Client: Which surface of the target does this nanobody cover?

Consultant: A largely helical face of a DUF86 domain-containing protein from the DPANN group, where charged residues border a hydrophobic patch. Every complex here is a computed model, and every binding outcome is a prediction, not a measurement.

Client: The target sequence is: MRKEEIKNKITVTADSIEIVKENFPDSFKNFSDSGLIKDGIYKKIEFAIESIIDIFNIINSDLRLGVPEVEEDVLNNLRKNKIFNSNILGLVEEMKGFRNILVHRYGEINDKQAFETIKAGLKDFELIIEEIEDFLKKN

The starting nanobody is: QLQLVESGGGLVQAGGSMRLSCAASGSISDYRMGWHRQAPGKQRELVAAIYGGGTVYDDSVKGRFTISRDNTKNTVYLQMNSLKVEDTAVYYCARLFPWALGKDNYWGQGTQVTVSS

Modelled complex:
């Protein structure tokens, strides 16, 4: 298993989330008025989610859980094989939906809902990283 | 469909304490659960959430409020200490889909908390 590549992606994810935390506005008004900082937060969240998805792709491939035909197959393969608990996989599934809005429907995003989502969800990245690190220790 | 019923609200003096309960009609062990509140004329806002291994609090309640759950009783709690008049709101229990931008959350009917000076 490509543990070094996974560890590098964990570091990049954690660094991206730390930048978001350091720049996260105290209020929605400050967030909506922040200009390029808001765009930077959205991009860092997109990047962090993509890095987590990449880690799961590596794990699926290296454990030979099945060749995915579509992106959703990776999470389904991990779930079928009980590699991670359903709560963690559910969080990543939701994050993929959020990432798709950032990538394909950026001009349609509701900034207030996104602000509240990101504020409440920043710790989700820490939980997911911990589960991946625990998996690496056991495998 | 999961049903959520809040209880424990009422009138309390500033500086006081109150505990809210949320009884769920089925298992909540795999779900992210949370409390939101809505003051008159304002948008509903997140207060606290609990999920596998973690909790999140709005900064305005951090250190004063504690969310917990009892999965064997399918119940979520909100312990509210050092209450302020600004905490006056209807409090809603929810099954949350946090990255779904507020869509598809399942809400209770709410319980009123009124903090008097």

How do they meet?

Consultant: Numbering runs sequentially along each chain, not by an antibody scheme. In the binder's CDR3, Trp99 sits among target residues including Met95, Phe98 and Phe125, while Leu101 lies against target Phe98, Gln113 and Ala114. Binder Arg32 and Asp58 form salt bridges with target Asp124 and Lys119, respectively.

Client: What does G54N/A100S do?

Consultant: The predicted effect is positive, and this variant becomes the running best. Neither original residue had a steady contact. Now Asn54 in CDR2 rests against target Lys123, and Ser100 in CDR3 grazes target Glu94. Binder Leu46 and Tyr57 also gain backbone hydrogen bonds to target Glu116 and Lys119. Neither substitution can be credited alone.

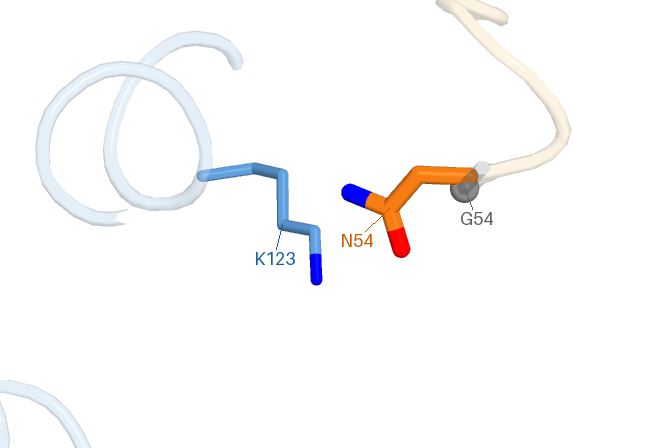
G54N beside target Lys123, with the old binder overlaid on the new pose, the old residue gray, the new one orange and the target blue. In every panel, a dashed line is a polar contact in that particular model; only those that persist from model to model count as bonds in the text.

Client: And R32Y/W99L?

Consultant: It comes out far behind in the prediction and is dropped. Arg32 in CDR1 had bonded to target Asp124 and the Ala120 backbone, while Trp99 filled the hydrophobic patch and hydrogen-bonded to target Glu94 and Asp124. The variant cannot be placed reliably on the target. Losing the charge, the large ring or both could be responsible.

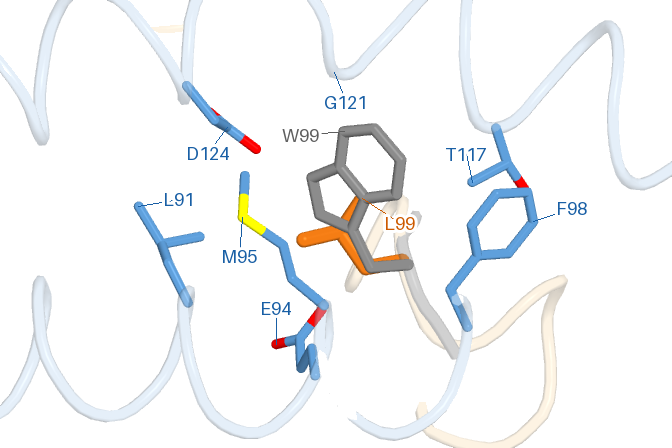
W99L overlaid on the earlier pose, near target Glu94, Met95, Phe98 and Asp124.

Client: What about Y31D?

Consultant: Predicted binding is essentially unchanged, so Tyr31 stays. Neither side chain at this CDR1 position engages the target steadily. A salt bridge appears between binder Asp59 and target Lys119, without evident benefit.

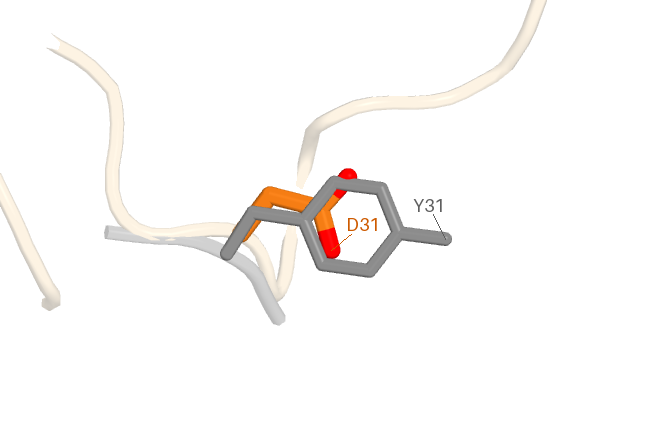
Y31D, with no target residue near enough to draw.

Client: How does L101M fare?

Consultant: It is expected to enhance affinity and joins the running best. Leucine was touching target Phe98, Gln113 and Thr117; methionine keeps those and adds Ala114. Its flexible, unbranched chain probably follows this surface more closely.

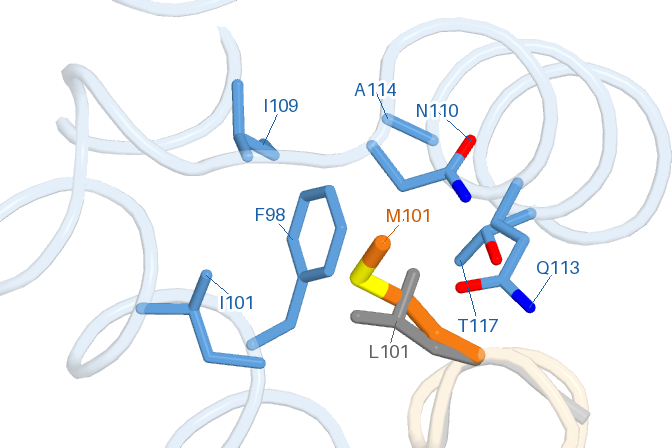
L101M among target Phe98, Gln113, Ala114 and Thr117.

Client: What happens with P98S in CDR3?

Consultant: The modelled interaction gets much weaker, and proline stays. Binder Pro98 made a backbone hydrogen bond to target Thr117, whereas the serine variant has no dependable pose. Serine could in principle make that bond too, so the contacts don't explain the result. A small polar residue may suit this spot poorly.

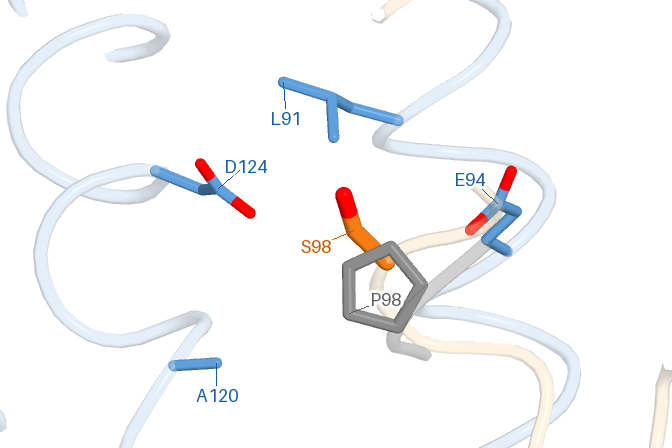
P98S near target Leu91, Glu94, Ala120 and Asp124.

Client: And M101I?

Consultant: That is computed to be strongly unfavorable, so Met101 remains. Isoleucine still meets target Phe98, Gln113 and Ala114, but trades Thr117 for the target's own Ile101. Elsewhere, binder Glu45 loses its salt bridge to target Lys112, and binder Tyr51 and Tyr57 lose contacts with target Leu127 and Lys119. Branching next to the backbone may disturb how the nanobody sits.

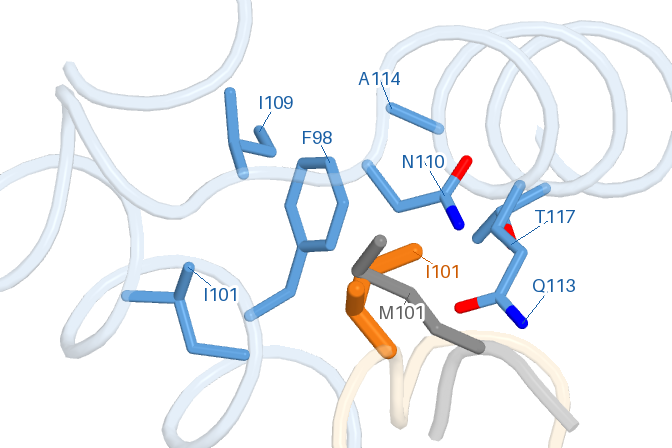
Binder substitution M101I near target Phe98, Ile101, Gln113 and Ala114.

Client: What does P98I give?

Consultant: It comes out far ahead in the prediction and becomes the running best. Binder Ile98 keeps the backbone hydrogen bond to target Thr117, adds one to Glu94, and nestles against Thr117 and Ala120. Unlike proline, isoleucine has a backbone NH to donate. So does serine, which suggests that the nonpolar bulk matters.

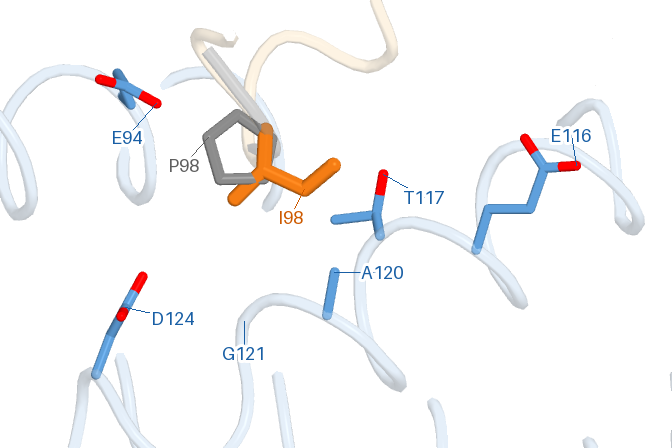
P98I near target Glu94, Thr117 and Ala120.

Client: How about Y51F/M101G?

Consultant: The predicted effect is strongly negative, and neither is kept. Phe51 in CDR2 preserves tyrosine's contact with target Leu127 and adds Leu91. Gly101 only brushes target Gln113, where methionine also covered target Phe98, Ile101 and Ala114. Binder Leu46 loses its backbone bond to target Glu116 too. The missing methionine is the likelier cause, though the substitutions aren't separated.

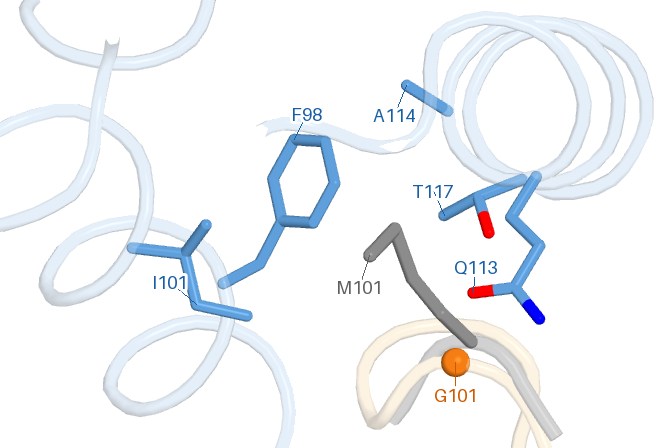
M101G near target Phe98, Ile101, Gln113 and Ala114.

Client: And S100T?

Consultant: It comes out level in the prediction, so Ser100 stays. Threonine leans more fully on target Glu94 than serine does, but that apparently adds little.

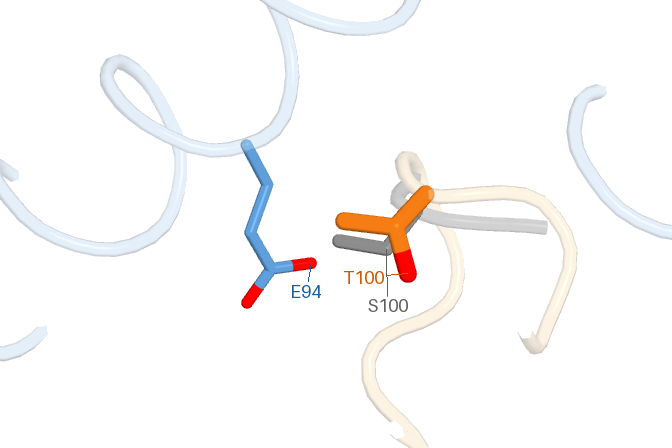
S100T beside target Glu94.

Client: What is the effect of F97K?

Consultant: It is computed to be neutral, and Phe97 is retained. Either CDR3 side chain lies against target Glu94, and lysine forms no salt bridge despite its charge. Binder Met101 regains contact with target Thr117. The aromatic ring seems dispensable here.

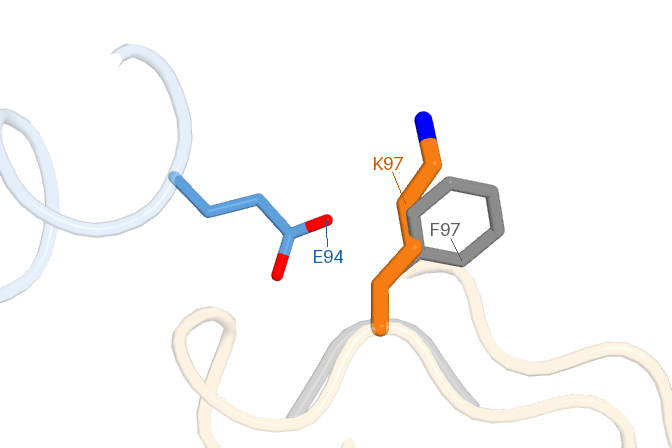
F97K beside target Glu94.

Client: What about F97H/W99N?

Consultant: This pair is expected to reduce affinity sharply and is set aside. His97 loses phenylalanine's contact with target Glu94. Asn99 touches Glu94 and bonds backbone to backbone with target Phe98, but gives up tryptophan's broad hydrophobic contact. The pose shifts: binder Arg32 gains a salt bridge to target Glu94, while binder Glu45 loses its bridge to target Lys112. Since position 97 tolerated lysine, I suspect the loss of tryptophan, though this pair cannot prove it.

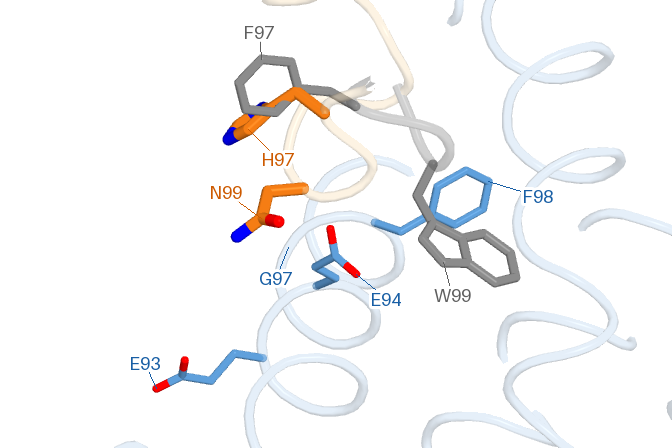
F97H/W99N near target Glu94 and Phe98, with the old binder overlaid on the new pose.

Client: And N54D/M101L?

Consultant: The modelled interaction holds about steady, and the running best stands. Asp54 keeps asparagine's contact with target Lys123 and adds a salt bridge to it. Leu101 retains target Phe98 and Gln113 but loses target Ile101 and Ala114. A gain and a loss may be cancelling.

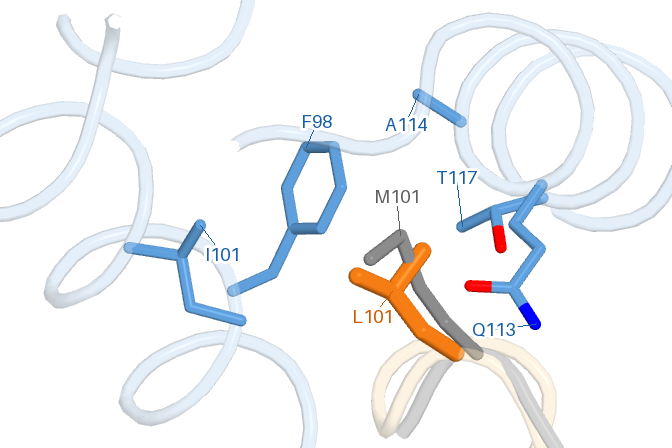
M101L near target Phe98, Ile101, Gln113 and Ala114.

Client: How does R32S/Y51R do?

Consultant: It falls far behind in the prediction and is not carried forward. Ser32 loses arginine's bonds to target Asp124 and Ala120. Arg51 merely skims target Asn87, Leu91, Asp124 and Leu127, where tyrosine sat against Leu127. The new arginine apparently cannot stand in for the old one, but either substitution could be costly.

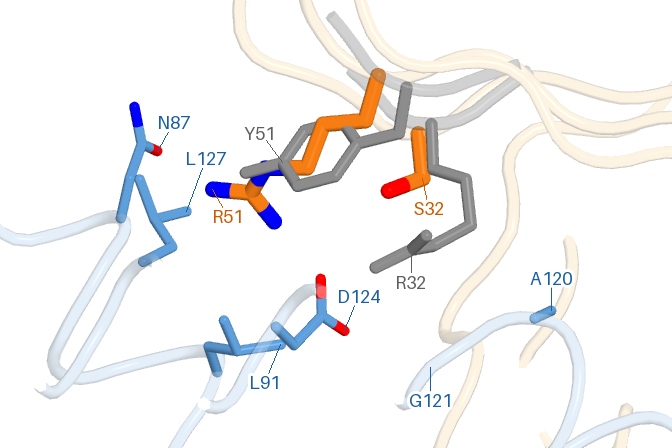
R32S/Y51R near target Leu91, Ala120, Asp124 and Leu127.

Client: What happens with V56W/W99Y?

Consultant: It is computed to be highly unfavorable, so both are dropped. Trp56 in CDR2 keeps valine's contact with target Ala120 and adds Lys119. Tyr99 still hydrogen-bonds to target Asp124 but no longer reaches Ile45 or Phe125. The binder's framework residues Glu45 and Leu46 also lose their hold on target Lys112 and Glu116. Tyrosine may underfill the patch, or the bulk at 56 may displace the framework.

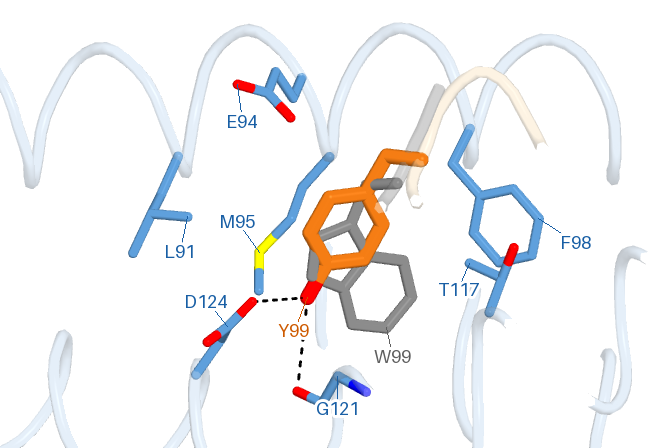
W99Y among target Met95, Phe98, Gly121 and Asp124.

Client: And Y57F?

Consultant: No real change in affinity is expected, and Tyr57 stays. Both residues bond to target Lys119 through the CDR2 backbone, which is presumably why the hydroxyl matters little.

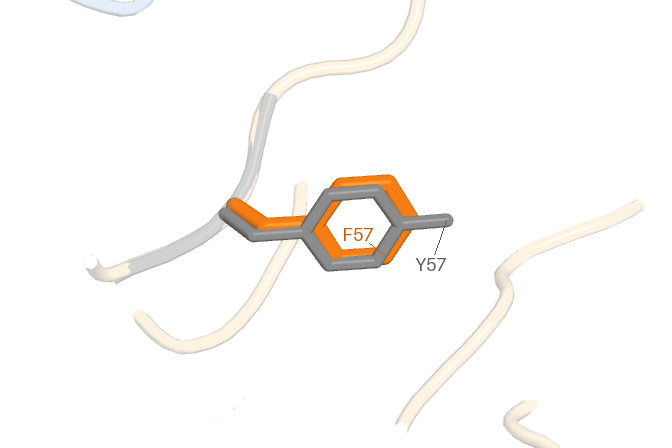
Y57F, with no target residue close enough to show.

Client: Which design is best overall?

Consultant: The one carrying G54N/P98I/A100S/L101M. It comes out far ahead of the start in the prediction, with a confidently modelled interface.

Its sequence is: QLQLVESGGGLVQAGGSMRLSCAASGSISDYRMGWHRQAPGKQRELVAAIYGGNTVYDDSVKGRFTISRDNTKNTVYLQMNSLKVEDTAVYYCARLFIWSMGKDNYWGQGTQVTVSS

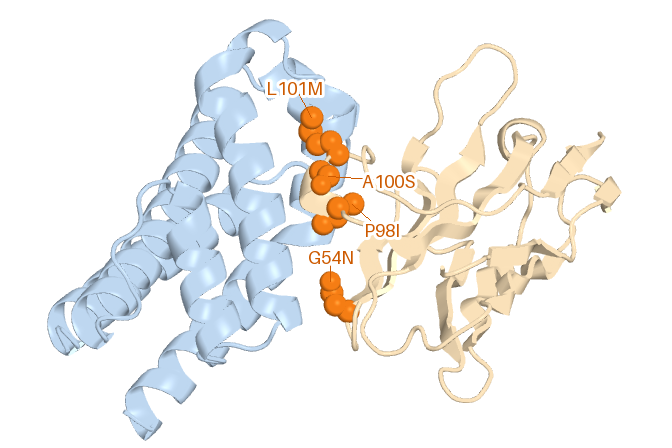
The final complex, with the target pale blue, the binder pale orange and the changed side chains as orange spheres.

Client: So what does this target want from a binder?

Consultant: The predictions favor a hydrophobic CDR3 of a particular shape. That means nonpolar bulk at binder position 98, as isoleucine supplies against target Thr117 and Ala120; tryptophan at 99, reaching target Ile45 and Phe125; and flexible methionine at 101, across target Phe98 and Ala114.

Around that core, they favor keeping binder Arg32 paired with target Asp124, an aromatic residue at 51 against target Leu127, and the framework contacts with target Lys112 and Glu116. The case for binder Arg32, Tyr51 and Trp99 rests on contacts and paired substitutions only. Binder positions 31, 57, 97 and 100 tolerate the single substitutions tried.

The predictions argue against serine at binder position 98 and isoleucine at 101. Less directly, they also disfavor glycine at 101, smaller replacements for Trp99 and removing the charge at 32.